# Designing a minibinder for citrate lyase holo-[acyl-carrier protein] synthase

Target, from Lactobacillales: MSNTTLFTEGERVTLAEMLEVREKRVAIQRELLSSQKEDSLLMALMNIPGPIKNNQQLEAVFTEVLERIEEVLGNHLPQASLYRNLKTGAEYYFLSPLTPAQLKEKMVMIEETHPFGRLFDLDVLWMEGNDLKSISRTELGLNTRRCFICNRDAKDCGRSRRHTIEEMQDAISKIIQEGSDQLHD

Starting binder, 68 residues: MKELKGFLIRIDAEKPRFAVVNRDAEGVTIAALYEEDGYLKVVGPFESHQEARRYAMAVYRELERRLQ

Predicted starting complex, target first:
Amino acid sequence: MSNTTLFTEGERVTLAEMLEVREKRVAIQRELLSSQKEDSLLMALMNIPGPIKNNQQLEAVFTEVLERIEEVLGNHLPQASLYRNLKTGAEYYFLSPLTPAQLKEKMVMIEETHPFGRLFDLDVLWMEGNDLKSISRTELGLNTRRCFICNRDAKDCGRSRRHTIEEMQDAISKIIQEGSDQLHD
Amino acid sequence: MKELKGFLIRIDAEKPRFAVVNRDAEGVTIAALYEEDGYLKVVGPFESHQEARRYAMAVYRELERRLQ
Repeated sequence: MSNTTLFTEGERVTLAEMLEVREKRVAIQRELLSSQKEDSLLMALMNIPGPIKNNQQLEAVFTEVLERIEEVLGNHLPQASLYRNLKTGAEYYFLSPLTPAQLKEKMVMIEETHPFGRLFDLDVLWMEGNDLKSISRTELGLNTRRCFICNRDAKDCGRSRRHTIEEMQDAISKIIQEGSDQLHD
Repeated sequence: MKELKGFLIRIDAEKPRFAVVNRDAEGVTIAALYEEDGYLKVVGPFESHQEARRYAMAVYRELERRLQ
């Protein structure tokens, strides 16, 4: 089975465009949290290696996890949510009445149990004064995120550049193929 | 751009995108917000957040289809 279009179809994204969108993401995070200072914010992104960050197939994967997020959080209505479908990647923001710990525990459960969950960073943020804060898995006593290929700590593996872009793309293709089979069986 | 009480959601020109909000000045209202043809569209009320989000996604997918 070939997933050659998964990382080749779409618009190539430059480093400058990625830097610009990262600044915009922070601005959006601050604006949403300023509107409801007692809320926590979910920021959902996919981790996609290579210059093609989004296309129709990748957005479909994003939507499947988005459905699960809303099912899990359905008893906790957000004050606002925001979806942006950009060439730099799909983005989902959910302004939640849950505490940071409560929200992060639910999001880690999705990352670990959803067939596409390993492809996602489901980050939880809040404002402390003017400081934008995030909560980590280790603050909750949970294991750190694991590499797709070697099962080492994902950040350590990425910093040491143990795997090529192509190796990472192949691993992601397998996750998507296997997950699609599970969701459609 | 119309502001809903209790928060501010800015709609910029990057597309496709939408927002869902669930409070206004008269109480709790779930609404989808998106830009179409240079105008801010506000659609609601919806019975659930997920329903509003699904509606908004269906709209932007149709808008993308027409632009091809």

The site combines a target strand, Ala80 to Asn85, with an acidic helix bearing Glu67 and Glu70. The binder's second strand pairs with that strand, while its second helix faces the target helix. All structures and outcomes here are computed, not measured, with each replacement's effect inferred from a model's assessment of the interface.

## Trial 1: F7E, R23A, R54G

Binder Phe7 rests on target Ser35, Arg23 hydrogen-bonds to target Gln79, and Arg54 forms a salt bridge with target Glu67. What does replacing all three do?

Prediction: Affinity is expected to fall sharply, and no reliable pose emerges. Lost polar contacts or a helix-loosening glycine could be responsible.

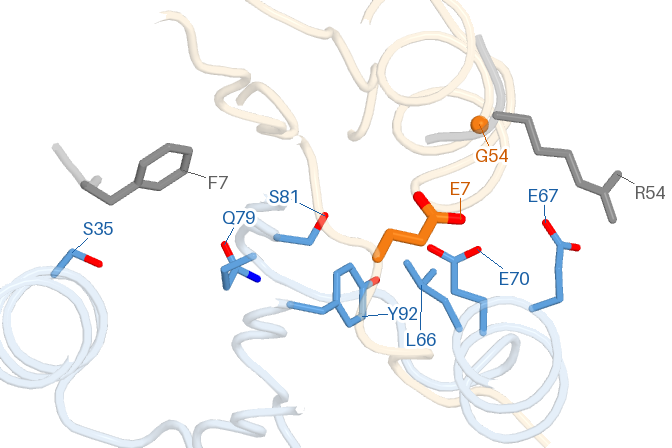
F7E and R54G on the parent's pose near target Ser35 and Glu67, with old side chains gray, new ones orange and target residues blue. Throughout, dashed lines are the polar contacts of just the one model drawn; a bond that most other predictions lack is treated as absent in the text.

## Trial 2: F18W, Q50F

Binder Phe18 meets target Tyr83 through both backbone and side chain, while helical Gln50 hydrogen-bonds to target Glu67. How do bulkier aromatics fare?

Prediction: They are predicted to impair binding severely, leaving the binder's placement uncertain. Tryptophan may crowd the strand, and phenylalanine cannot supply glutamine's hydrogen bond.

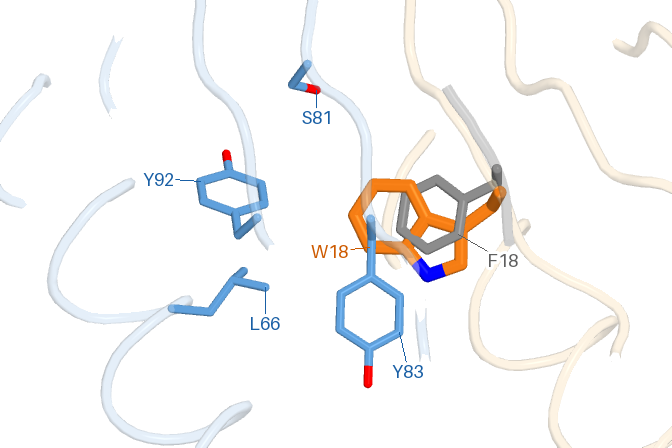
F18W with target Leu66, Ser81, Tyr83 and Tyr92.

## Trial 3: R17L, V20D

On the binder's pairing strand, Arg17 lies against target Arg84, and Val20 shares a backbone hydrogen bond with target Ser81. What follows from leucine and aspartate here?

Prediction: The variant is expected to be a much weaker binder, with no dependable pose. Aspartate, a poor strand former, may disrupt the pairing, though its effect is not isolated.

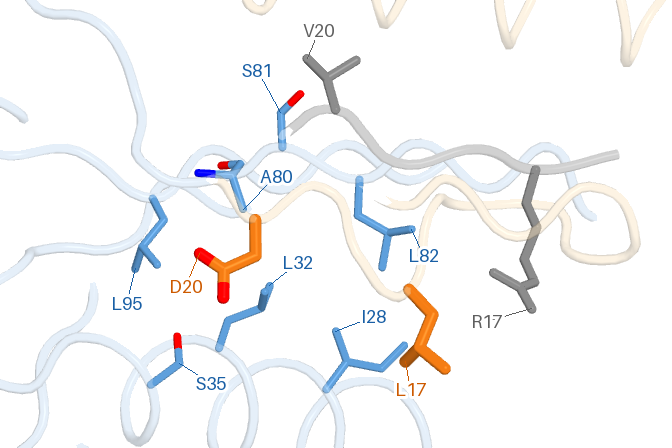
V20D and R17L on the parent's pose, with target Ala80, Ser81 and Leu82.

## Trial 4: F7L, K15V

Binder Phe7, in the first strand, contacts target Ser35, whereas loop residue Lys15 has no regular partner. Do aliphatic replacements change anything?

Prediction: Predicted affinity is essentially unchanged, so the starting design remains the parent sequence. Leu7 contacts target Glu31 and Leu32, and Val15 meets target Leu86, but Arg23 releases target Gln79. Gains and losses may cancel.

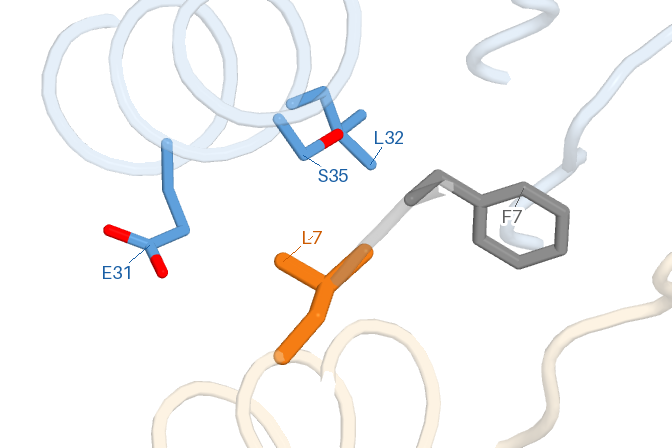
F7L, with the old binder overlaid on the new pose, near target Glu31, Leu32 and Ser35.

## Trial 5: A19F, V21R, R23I

Binder strand residues Ala19 and Val21 only graze the target between Gln79 and Leu82, and Arg23 hydrogen-bonds to target Gln79. What happens when the first two grow and the third turns hydrophobic?

Prediction: The variant is predicted to bind far more weakly and cannot be placed reliably. Added bulk may obstruct strand pairing.

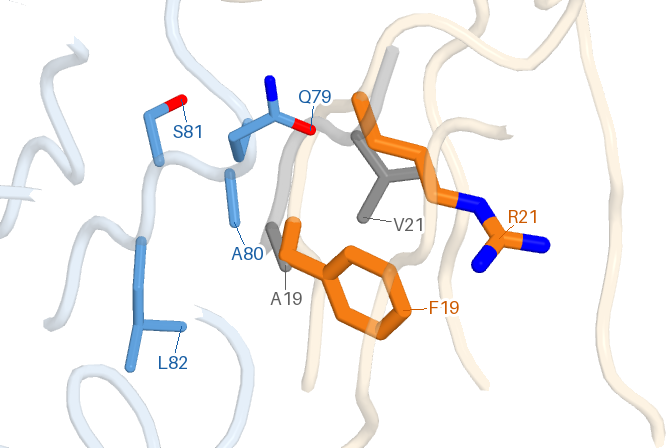
V21R and A19F beside target Gln79 to Leu82.

## Trial 6: G6A

The backbone of binder loop residue Gly6 hydrogen-bonds to target Gln36. What does an added methyl group do?

Prediction: It is expected to enhance affinity greatly, and G6A enters the parent sequence. Ala6 has no lasting target contact, but the binder moves: Leu4 meets target Glu31 and Leu32, and Phe7 meets target Ala27. The strand pairing slips, so binder Ala19 and Val21 bond to target Tyr83 and Ser81, respectively. Alanine may act indirectly by stiffening the loop.

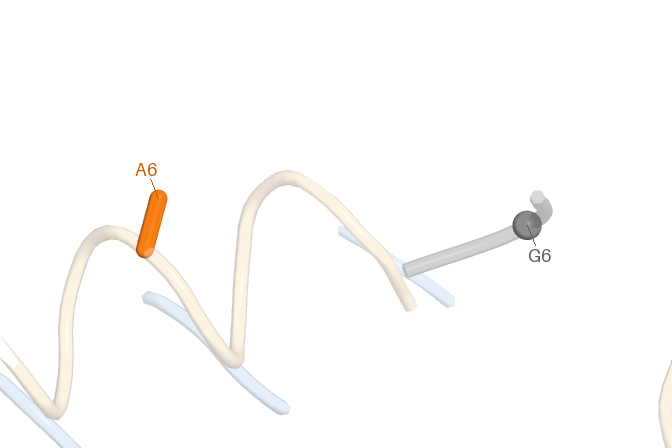
G6A, with the old binder overlaid on the new pose.

## Trial 7: V21T, Y60F

Binder Val21 now pairs with target Ser81, while helical Tyr60 lacks a consistent partner. What if the first gains a hydroxyl and the second loses one?

Prediction: A large loss of affinity is expected, with no trustworthy pose. Threonine could keep the backbone bond, so lost hydrophobicity may matter, but neither replacement is tested alone.

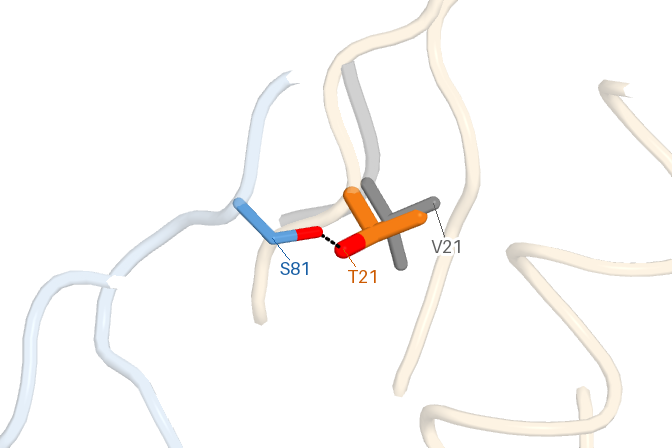
V21T beside target Ser81.

## Trial 8: E3M, A19G, E64D

Binder Glu3 sits near like-charged target Glu31, Ala19 pairs with target Tyr83, and Glu64 brushes target Gln56. How does this combination fare?

Prediction: It is predicted to impair binding greatly, and the complex is uncertain. Glycine may loosen the strand and aspartate the helix, outweighing any relief of repulsion.

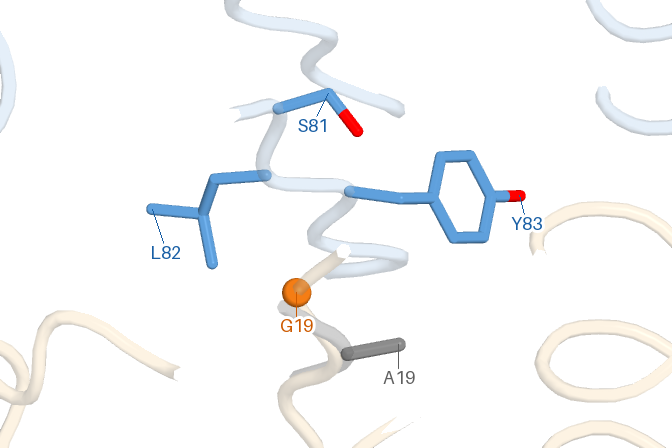
A19G with target Ser81, Leu82 and Tyr83.

## Trial 9: P16N, R17E, N22Q

Along the binder's second strand, Pro16 has no stable contact, Arg17 skims target Tyr83 to Leu86, and Asn22 rests on target Ala80. What comes of replacing them together?

Prediction: This variant is predicted to bind more tightly and becomes the parent sequence. Asn16 and Gln22 make backbone hydrogen bonds with target Asn85 and Gln79, respectively. Glu17 lies against target Leu82 and forms a salt bridge with target Arg84.

The binder shifts, pairing Phe18 and Val20 with target Tyr83 and Ser81 again, while Leu4 and Phe7 lose their recent contacts. Asparagine supplies the backbone NH that proline lacks, and glutamate complements arginine, so both plausibly contribute.

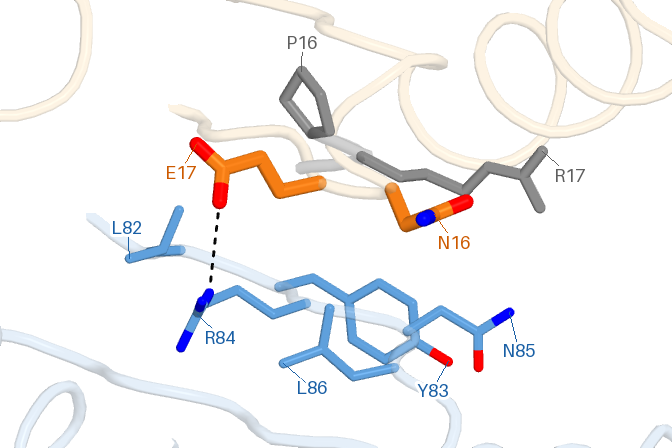
R17E and P16N along target Leu82 to Leu86.

## Trial 10: D37E, Y60F

Binder loop residue Asp37 has no regular target partner, and Tyr60 now leans on target Asn85. What do a longer acid and a ring without its hydroxyl do?

Prediction: A stronger binder is expected, and both replacements are carried forward. Phe60 contacts target Tyr83 as well as Asn85, and binder Glu64 hydrogen-bonds to Asn85 despite nearing target Glu59. The less polar ring may fit better, though D37E could contribute. Trial 7 combines Y60F with a different replacement and pose, which may explain the contrast.

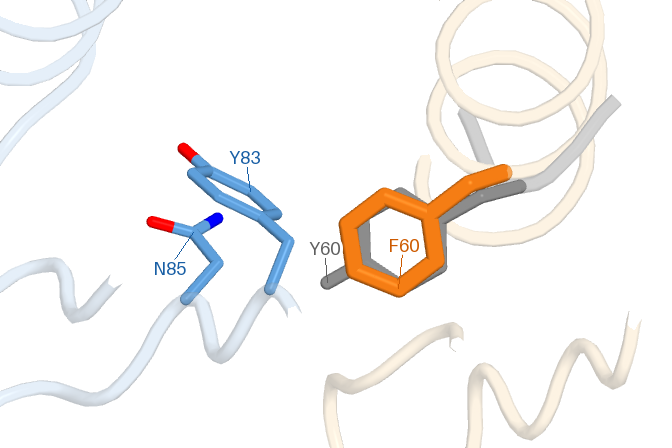
Y60F with target Tyr83 and Asn85.

## Trial 11: K15I, E64Q

Binder Lys15 grazes target Leu86, while Glu64 bonds to target Asn85 close to acidic Glu59. What does removing both binder charges do?

Prediction: It is expected to reduce affinity sharply. Ile15 finds no partner, and Gln64 scarcely reaches target Asn85. The binder moves to contact target Lys24 and Glu31, and its Glu17 leaves target Leu82. The lost hydrogen bond may matter more than the repulsion relieved.

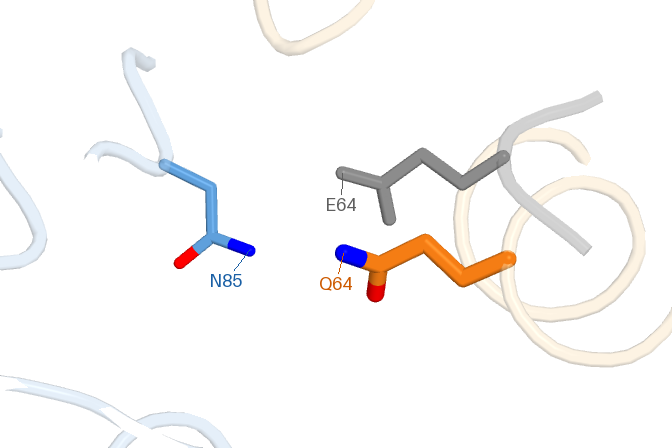
E64Q beside target Asn85.

## Trial 12: V21R

Binder Val21 sits against target Ala80. How does arginine compare?

Prediction: The variant is predicted to bind more weakly. Arg21 keeps the contact, and binder Glu26 and Val28 even reach target Gln36, so contacts do not explain the decline. Valine's branched shape may support the strand better.

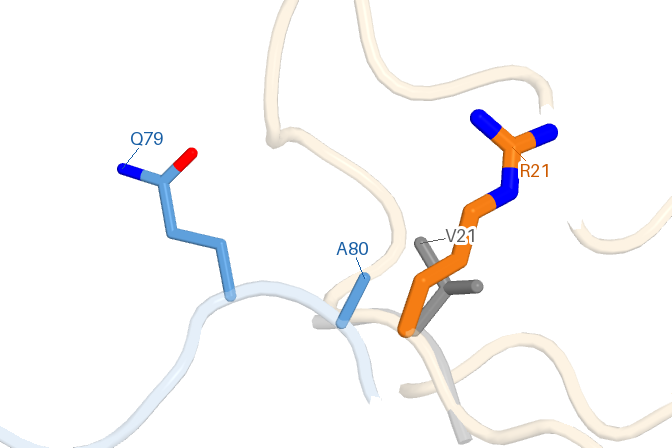
V21R with target Gln79 and Ala80.

## Trial 13: I11A

Ile11, in the binder's first strand, makes no sustained target contact. Does shortening it matter?

Prediction: A far weaker binder is expected. Ala11 also lacks a partner, yet the pose changes, suggesting that isoleucine supports the binder's own fold.

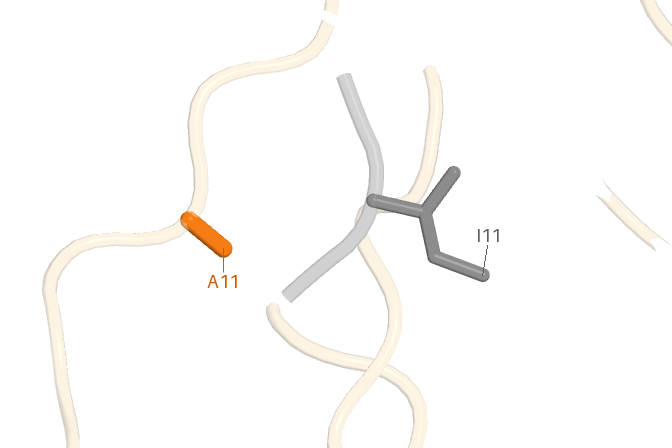
I11A, with the old binder overlaid on the new pose.

## Trial 14: E17D, F18Y, M57Q

Binder Glu17 bridges to target Arg84, while Phe18 and helical Met57 both press on target Tyr83. What about a shorter acid and two side chains of greater polarity?

Prediction: Together they are predicted to impair binding severely, with no convincing pose. Aspartate may fall short of Arg84, or polar groups may spoil the packing around Tyr83.

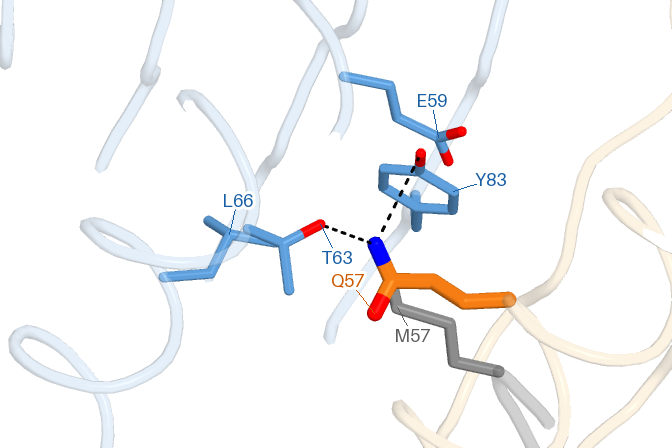
M57Q with target Glu59, Thr63, Leu66 and Tyr83.

## Trial 15: E17W, F60M

Binder Glu17 engages target Leu82 and Arg84, and Phe60 covers target Tyr83 and Asn85. How do tryptophan and methionine fare?

Prediction: Expected affinity drops steeply. The binder moves, and neither new residue holds a target contact, so losing the salt bridge and ring packing is a likely cause.

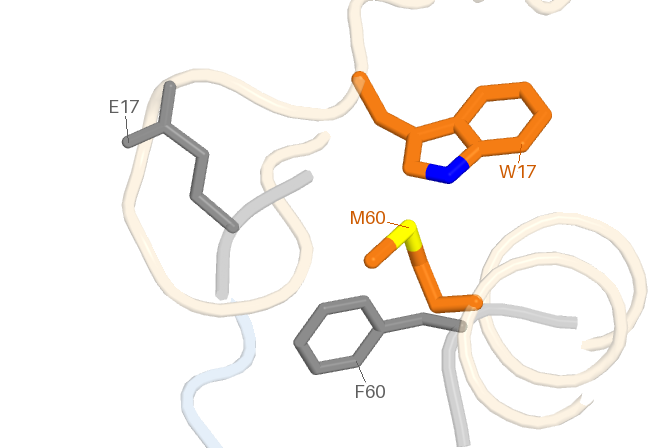
E17W and F60M, with the old binder overlaid on the new pose.

## The resulting design

The best design, from trial 10, carries G6A, P16N, R17E, N22Q, D37E and Y60F. It is predicted to bind far more tightly than the start, with a confidently modelled interface.

Final binder: MKELKAFLIRIDAEKNEFAVVQRDAEGVTIAALYEEEGYLKVVGPFESHQEARRYAMAVFRELERRLQ

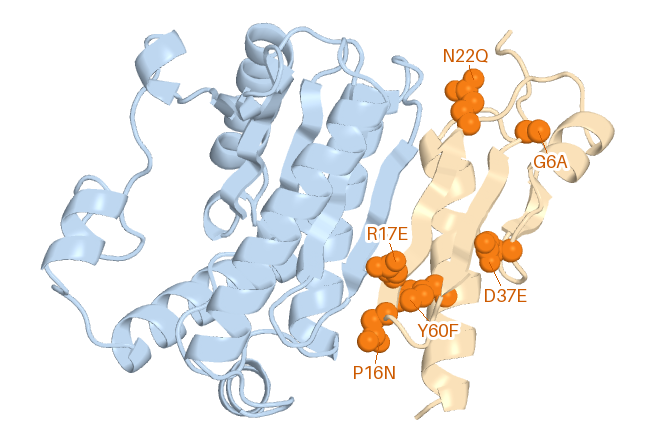
The final complex, with the target pale blue, the binder pale orange and replaced side chains as orange spheres.

## What this target wants

The predictions favor a binder strand, positions 16 to 22, whose backbone pairs with target Gln79 to Asn85. The preferred version has no proline at 16, glutamate at 17 facing target Arg84, and valines at 20 and 21.

They also favor hydrophobic Phe18, Met57 and Phe60 around target Tyr83. Polar binder residues complete the interface: Gln50, Arg53, Arg54 and Arg61 complement the acidic target helix, while His49 and Glu64 hydrogen-bond to target Ser81 and Asn85, respectively. Binder Ala6 and Ile11 appear to help indirectly.

The predictions disfavor arginine at 21 and alanine at 11. Less certainly, because these changes come in combinations, they argue against glycine or aspartate in the pairing strand, added polarity around target Tyr83, and removing the binder's salt bridges.